The binder covers a surface of its target, a DUF2155 domain-containing protein, where strands display aromatic and aliphatic side chains, bordered by loops and helical segments carrying many polar groups. All structures and outcomes here are computed by a model, and real binding may differ.

Target sequence: MKRFALIAALLAATGATAQQKAQSGPGAMLRGLDKVSGQTVDVEMRNGQTLPVFGLDVALGDCRYPADNPTGDAFAYLTIWEKGRTDQLFDGWMIATSPALNALDHARYDVWVMRCITASGD

Starting minibinder, 92 residues: PLSKESLKKILKEFLKIAMKYLLPLDDMIGAVKMLKEVVEEFMKEAEKSDDMDKLLEEFIKIFKKVKEKYNMSDEIYNKILNELLEVIKENQ

The two are predicted to dock like this:
């Protein structure tokens, strides 16, 4: 009885993988850089908006954050074009704490996520 | 033999492929931790060798080891690996 209870507890612990939960917010704070001028701009975006960032158009699809630590990271789904063009430069997720994992590849401009706007309006 | 430029392209494409399959999942945070660990373990091996074919081989071993640690499903692993193998074929 005691040996079976210990084994069952160990199997339950090893067989139950706790998933970390992300939650969608209504928007994101992005930062753009013009590498030529050295200028930066902070842009507040809502989900579904397309806004200009220097010579780029940037669309925000979603911003997700850790539900138990909303300021700990941000995952923004972005679609980016050069102005006047229809082919995409970027279409995917950016990660605030790991921007190198999927960075924008552009010779002049950079754009990345700083944080999500949370459900409480942060 | 595989060039350094080709290896860098292959690894950049790996991250794009992996994020395509992993980030839509409910455990997005766990997926990011796993990918960070793959990159960290690979960078340790990259400090030890200038042989790009060997480094690519070590990278694939690291990805398999780390996916088992994080309990990635074999289905998702195989989808990522199959697309990566096509990228490798195109860059040799």
């Amino acid at each position: 009885m005691k040996r079976f209870a210990l084994i069952a507890a160990l199997l339950a612990a090893t067989g139950a993988t706790a998933q970390q939960k992300a939650q969608s917010g209504p928007g994101a704070m992005l930062r753009g850089l013009d590498k030529v001028s050295g200028q930066t701009v902070d842009v507040e975006m809502r989900n579904g908006q397309t806004l200009p960032v220097f010579g780029l158009d940037v669309a925000l699809g979603d911003c997700r954050y850790p539900a138990d630590n909303p300021t700990g990271d941000a995952f923004a789904y972005l679609t980016i074009w050069e102005k006047g063009r229809t082919d995409q430069l970027f279409d995917g997720w950016m990660i605030a704490t790991s921007p190198a994992l999927n960075a924008l590849d552009h010779a002049r401009y950079d754009v990345w996520v700083m944080r999500c706007i949370t459900a409480s309006g942060d | 033999p595989l060039s350094k430029e080709s290896l860098k392209k292959i690894l950049k494409e790996f991250l794009k492929i992996a994020m395509k399959y992993l980030l839509p999942l409910d455990d997005m945070i766990g997926a990011v931790k796993m990918l960070k660990e793959v990159v960290e373990e690979f960078m340790k091996e990259a400090e030890k060798s200038d042989d790009m074919d060997k480094l690519l081989e070590e990278f694939i071993k690291i990805f398999k080891k780390v996916k088992e640690k994080y309990n990635m499903s074999d289905e998702i692993y195989n989808k990522i690996l199959n697309e990566l193998l096509e990228v490798i074929k195109e860059n040799q």

The binder's first two helices and their connecting loop lie across target Phe75, Trp93 and Ile95, reaching target Gln19 on one side and Leu101 on the other. Each candidate mutates the incumbent, the best binder so far, and its mutations carry forward only if it takes over. Target residues are marked as such; all others are the binder's.

## Candidate 1

In the first helix, Leu15 rests on target Leu101 and Leu23 on target Trp93. What happens with asparagine in place of Leu15 and methionine in place of Leu23?

Prediction: Predicted affinity rises sharply, making this the incumbent. Asn15 keeps its contact and hydrogen-bonds to the backbone of target Leu101. Met23 adds target Phe75, and its backbone bonds to target Arg64. Lys36 also gains polar partners. Both the amide and methionine's flexible reach may contribute.

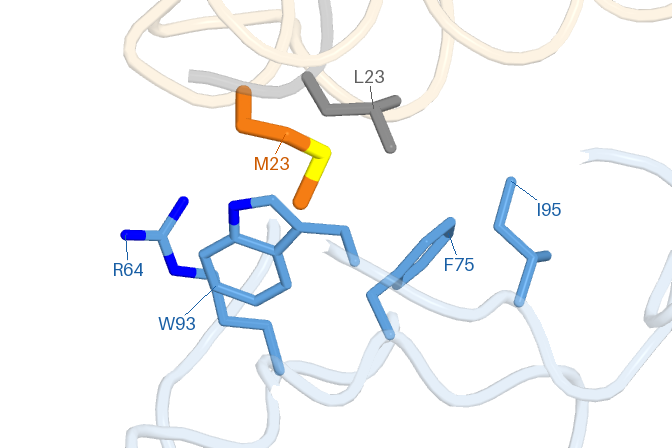
Methionine (orange) in place of Leu23 (gray), with target Arg64, Phe75, Trp93 and Ile95 (blue). Only one of the repeated predictions is pictured each time, with dashes for its possible hydrogen bonds; the discussion ignores those that don't recur across predictions.

## Candidate 2

In the second helix, Val32 touches target Phe75 and Ile95, while Lys36 pairs with target Asp73 and hydrogen-bonds to target Thr97. How do glycine in place of Val32 and glutamate in place of Lys36 fare?

Prediction: Modelled affinity falls. Gly32 only grazes target Ile95, and Glu36 bonds to target Ser98 without the salt bridge. Lost packing and reversed charge are both plausible causes.

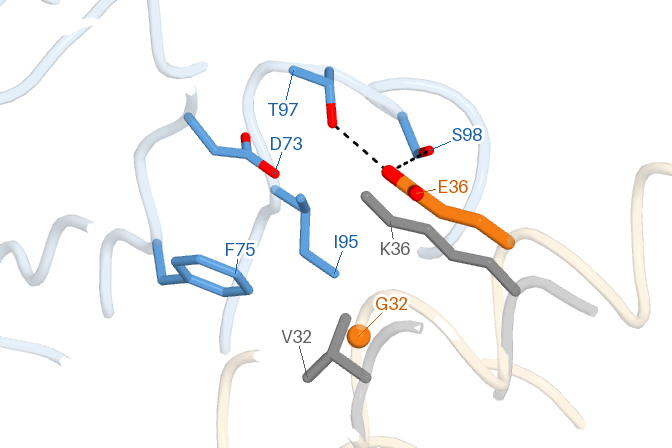
Glycine in place of Val32 and glutamate in place of Lys36, near target Asp73, Phe75, Ile95 and Ser98.

## Candidate 3

First-helix Met19 lies against target Trp93 and Ile95, and loop residue Asp27 against target Gln19. What follows from valine in place of Met19 and leucine in place of Asp27?

Prediction: Expected affinity falls steeply. The model finds no reliable docking, so contacts cannot explain why.

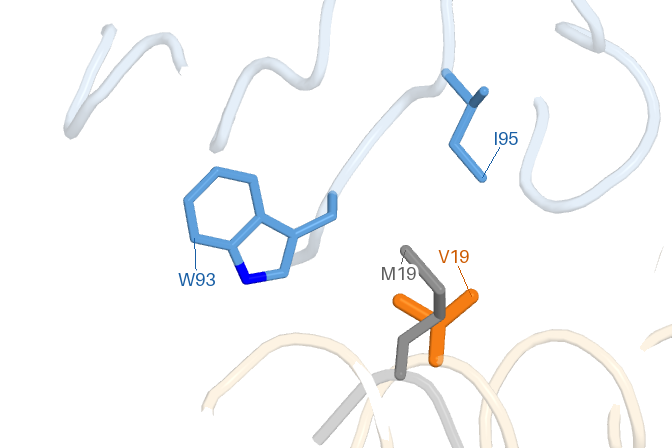
Valine in place of Met19, with target Trp93 and Ile95.

## Candidate 4

What about leucine in place of Asp27, beside target Gln19, with phenylalanine in place of Val32, which meets target Phe75 and Ile95?

Prediction: There is a large fall in predicted affinity, and the binder's placement is uncertain. The ring may crowd the interface, though Leu27, shared with the previous candidate, is also suspect.

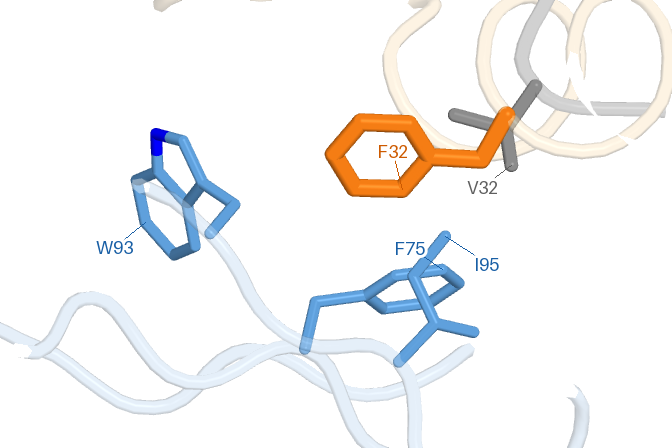
Phenylalanine in place of Val32, with target Phe75, Trp93 and Ile95.

## Candidate 5

First-helix Lys16 skims target Asp91, and Asp27 contacts target Gln19. What comes of arginine in place of Lys16 and proline in place of Asp27?

Prediction: Computed affinity falls sharply, with no convincing complex. Proline may restrict the loop unfavorably, but its effect is not isolated.

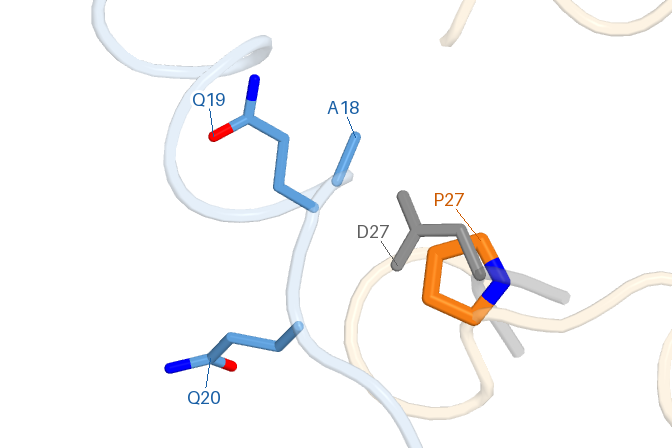
Proline in place of Asp27, near target Gln19 and Gln20.

## Candidate 6

First-helix Lys12 forms a salt bridge with target Asp105. How does threonine in place of Lys12 fare alongside glutamate in place of Asp27, the neighbor of target Gln19?

Prediction: Predicted affinity falls. Neither new residue holds a steady contact, suggesting that the salt bridge, the fit of a shorter loop residue, or both are useful.

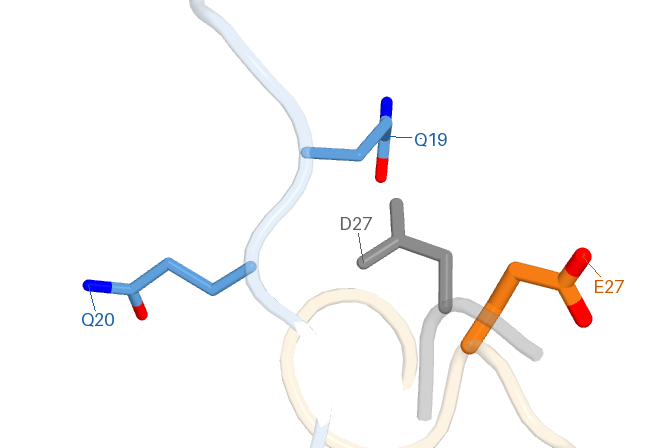
Glutamate in place of Asp27, near target Gln19 and Gln20.

## Candidate 7

Leu7 has no stable target contact, Met23 engages target Arg64, Phe75 and Trp93, and second-helix Leu35 touches target Leu101. What happens with phenylalanine in place of both Leu7 and Leu35, and leucine in place of Met23?

Prediction: Modelled affinity falls a long way. Leu23 retains only target Trp93, and neither phenylalanine settles against the target. Thinner packing from both helices probably contributes.

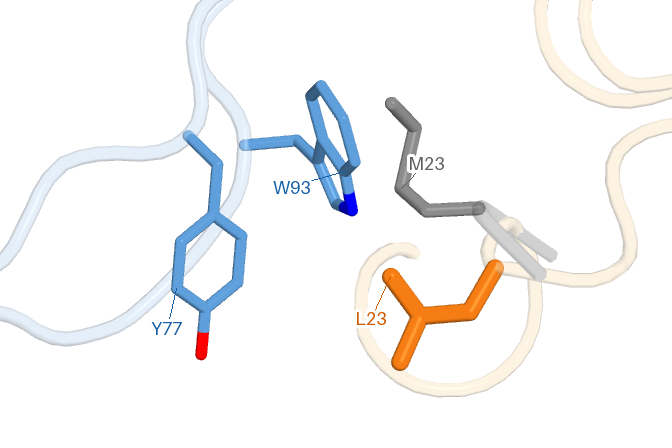
Leucine in place of Met23 near target Tyr77 and Trp93, with the old binder overlaid on the new pose.

## Candidate 8

Met19 covers target Trp93 and Ile95, while Asp27 adjoins target Gln19. What do leucine in place of Met19 and asparagine in place of Asp27 do?

Prediction: A large rise in predicted affinity makes this the incumbent. Leu19 touches target Trp93 and Asn102, and Asn27 stays against target Gln19. Leucine may pack with less loss of flexibility, while asparagine preserves aspartate's size without its charge; the contacts alone hardly explain the gain.

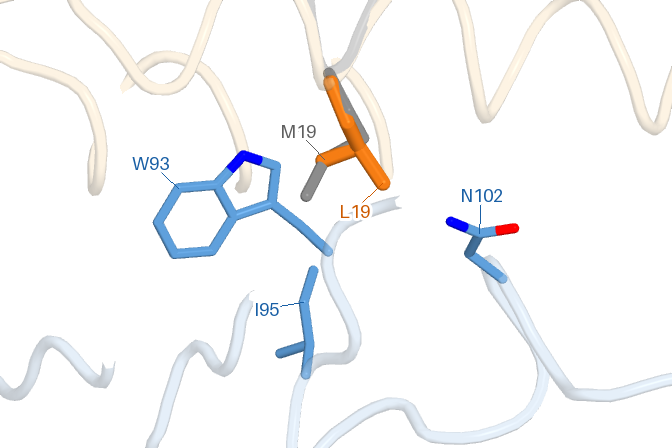
Leucine in place of Met19, with target Trp93, Ile95 and Asn102.

## Candidate 9

Met23 meets target Arg64, Phe75 and Trp93, loop residue Pro24 brushes target Arg64, and Lys36 bonds to target Thr97 and Ser98. What follows from histidine in place of Met23, asparagine in place of Pro24 and glutamine in place of Lys36?

Prediction: Expected affinity falls heavily. His23 loses target Phe75 and Gln36 loses target Thr97, while Asn24 remains marginal. These losses may outweigh new contacts at Leu25.

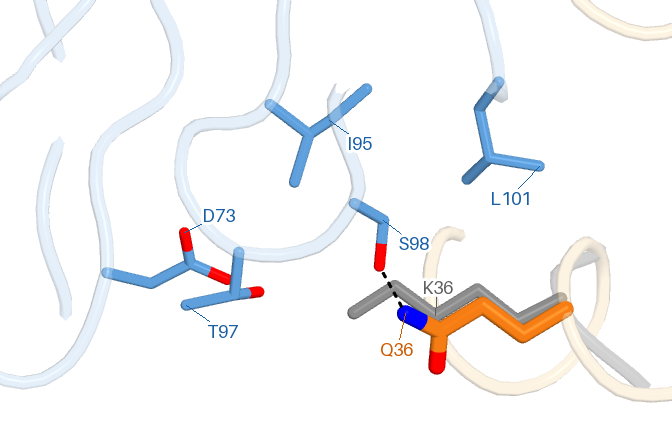
Glutamine in place of Lys36, with target Thr97, Ser98 and Leu101.

## Candidate 10

In the second helix, Ile29 nestles among target Gln20, Ala22, Pro66 and Phe75, and Val39 touches target Leu101. How do valine in place of Ile29 and serine in place of Val39 fare?

Prediction: The fall in predicted affinity is large. Val29 loses target Ala22, Ser39 makes no steady contact, and Met23 loses its backbone hydrogen bond. Trimming both side chains together may loosen the helix's seating.

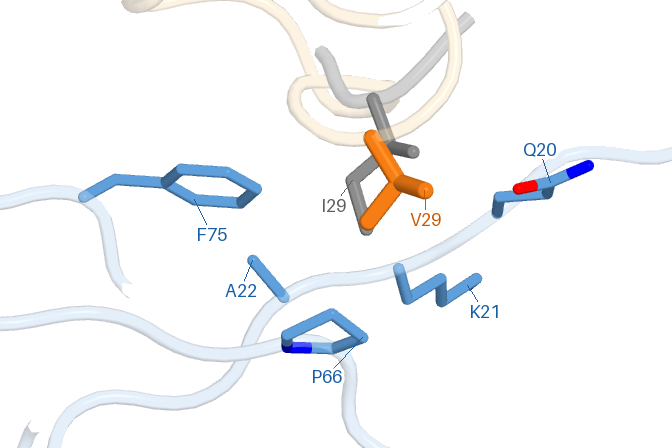
Valine in place of Ile29, among target Gln20, Ala22, Pro66 and Phe75.

## Candidate 11

Leu19 contacts target Trp93 and Asn102, and Pro24 grazes target Arg64. What results from glutamine in place of Leu19 and tryptophan in place of Pro24?

Prediction: Computed affinity falls sharply. The glutamine hydrogen-bonds to both of leucine's partners, but Trp24 finds no hold, the binder shifts, and Met23 loses target Arg64 and Phe75. Added hydrogen bonds apparently do not compensate for the disturbed fit.

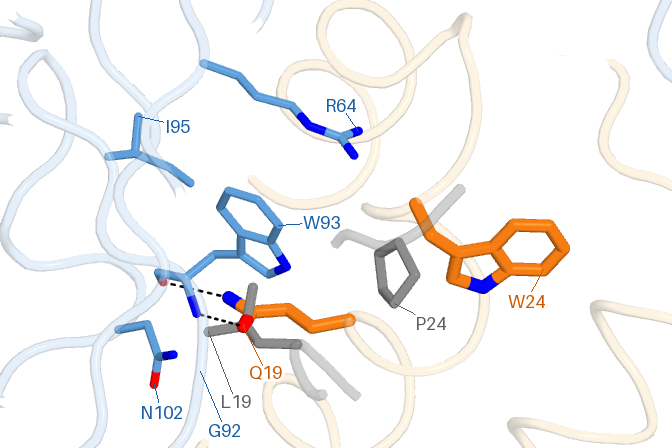
Glutamine in place of Leu19 and tryptophan in place of Pro24, with target Arg64, Trp93 and Asn102.

## Candidate 12

Second-helix Met28 rests on target Ala22 and Phe75, which Ile29 also touches along with target Gln20 and Pro66. Third-helix Glu68 has no steady target partner. What happens with alanine in place of Met28, valine in place of Ile29 and aspartate in place of Glu68?

Prediction: Predicted affinity rises, giving a new incumbent. Ala28 keeps target Phe75, Val29 keeps isoleucine's partners, and Asp68 stays unengaged. New hydrogen bonds join the backbones of Val29 and Asp26 to those of target Gln20 and Ala22, respectively, and Leu25's backbone bonds to target Arg64. Smaller neighbors at 28 and 29 may together let the chains approach.

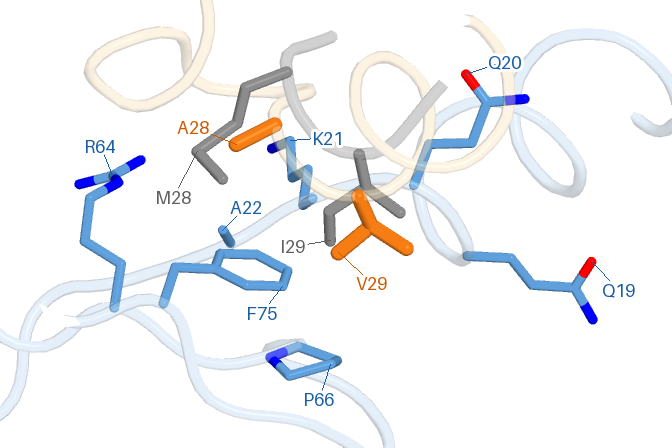
Alanine in place of Met28 and valine in place of Ile29, with target Gln20, Ala22, Pro66 and Phe75.

## Candidate 13

Met23 engages target Arg64, Phe75 and Trp93, while Asp26 and Val29 bond to target Ala22 and Gln20. What about leucine in place of Met23, proline in place of Asp26 and isoleucine in place of Val29?

Prediction: Modelled affinity falls. Leu23 and Pro26 preserve the old contacts, but Ile29 loses the backbone bond to target Gln20, perhaps because its extra bulk holds the chains apart.

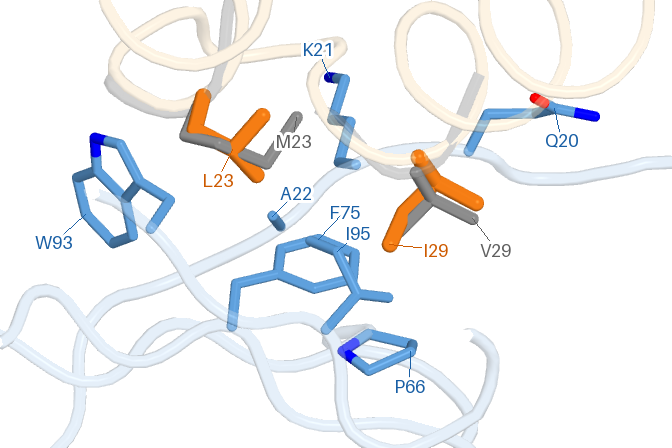
Leucine in place of Met23 and isoleucine in place of Val29, with target Gln20, Phe75 and Trp93.

## Candidate 14

Loop residue Leu25 bonds through its backbone to target Arg64, and Lys36 bonds to target Thr97 and Ser98. What do arginine in place of Leu25 and isoleucine in place of Lys36 do?

Prediction: Expected affinity holds about level, and the incumbent stays. Arg25 keeps the backbone bond, while Ile36 only skims target Ser98 and Leu101. Lysine's bonds may be dispensable, or offset by Pro24 settling on target Trp93.

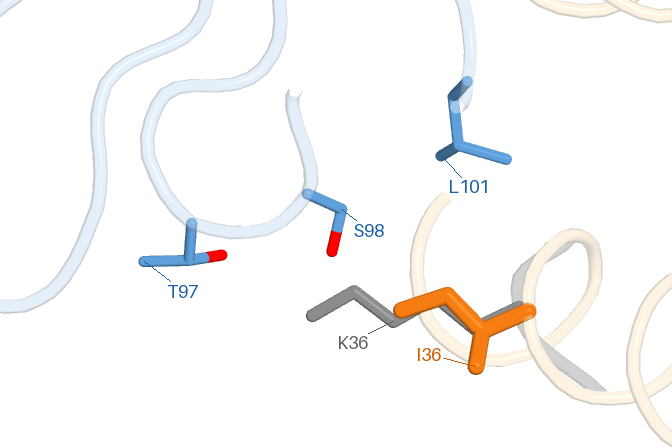
Isoleucine in place of Lys36, with target Thr97, Ser98 and Leu101.

## Candidate 15

Leu19 touches target Trp93, Ile95 and Asn102, and neighboring Lys20 brushes target Trp93. How does methionine in place of both Leu19 and Lys20 fare?

Prediction: Predicted affinity is essentially unchanged, so neither mutation is kept. Met19 adds target Leu101 and Met20 reaches target Tyr77. The cost of ordering flexible side chains may cancel the extra packing.

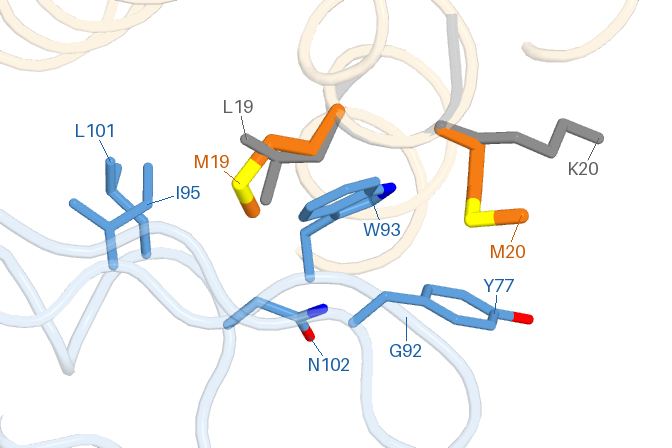
Methionine in place of Leu19 and Lys20, with target Tyr77, Trp93 and Leu101.

## Candidate 16

Lys20 and Pro24 graze target Trp93, Pro24 also skims target Arg64, and Asp26 bonds to target Ala22. What follows from arginine in place of Lys20, leucine in place of Pro24 and proline in place of Asp26?

Prediction: Computed affinity falls. Arg20 stays peripheral, Leu24 settles on target Trp93 and Pro26 keeps the backbone bond, but Ala28 leaves target Phe75. Relocating the proline may strain the loop.

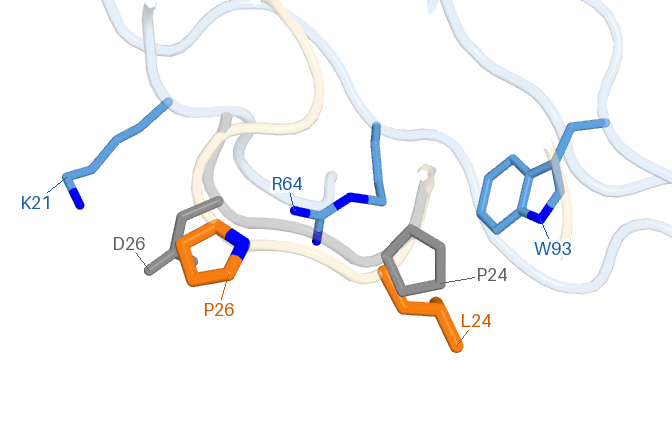
Leucine in place of Pro24 and proline in place of Asp26, with target Lys21, Arg64 and Trp93.

## Candidate 17

Asp26 pairs with the backbone of target Ala22, and Ala28 sits on target Phe75. What happens with alanine in place of Asp26 and tryptophan in place of Ala28?

Prediction: Predicted affinity falls steeply. Trp28 spreads over target Ala22, Arg64, Tyr65 and Phe75, yet the backbone bonds at binder positions 25, 26 and 29 disappear. The ring probably wedges the loop away.

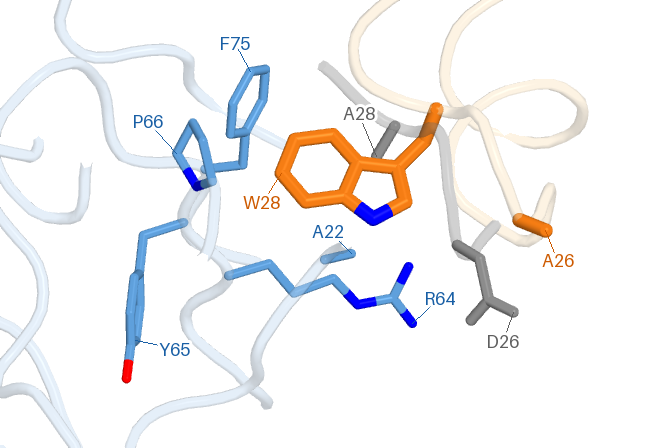
Alanine in place of Asp26 and tryptophan in place of Ala28, with target Ala22, Arg64, Tyr65 and Phe75.

## Candidate 18

Lys20 skims target Trp93, Asp26 bonds to target Ala22, and Val29 fits among target Gln20, Ala22, Pro66 and Phe75. What comes of valine in place of Lys20, histidine in place of Asp26 and tryptophan in place of Val29?

Prediction: Modelled affinity falls greatly, and no dependable binding arrangement emerges. Tryptophan may overfill valine's space, though there are no contacts to confirm this.

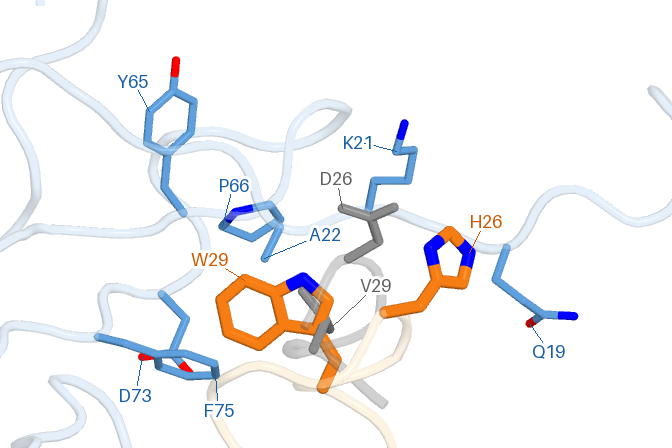
Histidine in place of Asp26 and tryptophan in place of Val29, with target Ala22, Pro66 and Phe75.

## What the target wants

Candidate 12 is the best overall, with predicted affinity far above the starting design's. It carries the new residues Asn15, Leu19, Met23, Asn27, Ala28, Val29 and Asp68.

Final sequence: PLSKESLKKILKEFNKIALKYLMPLDNAVGAVKMLKEVVEEFMKEAEKSDDMDKLLEEFIKIFKKVKDKYNMSDEIYNKILNELLEVIKENQ

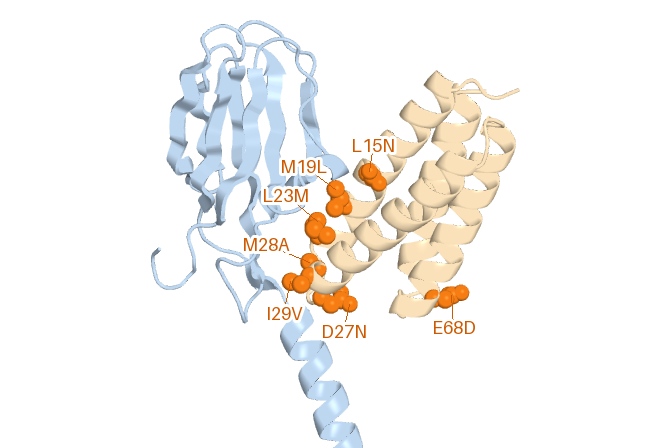
The final complex, with the target pale blue, the binder pale orange and side chains changed from the start as orange spheres.

Because mutations always come in groups, preferences at single positions are inferences. The predictions favor medium-sized hydrophobic side chains at binder positions 19, 23 and 32, here leucine, methionine and valine, covering target Phe75, Trp93 and Ile95. At one edge, Asn15 supplies a hydrogen bond to the backbone of target Leu101. Lys36 bonds to target Thr97 and Ser98 but appears replaceable.

At the other edge, the predictions favor a short polar residue at binder position 27 and small residues together at 28 and 29, letting the binder's backbone bond to target Gln20, Ala22 and Arg64. They disfavor designs with bulky aromatics at binder positions 28, 29 or 32, and those that strip packing from 32, 35 or 39 or replace Pro24. Above all, they favor a close backbone fit over extra side-chain contacts that disturb it.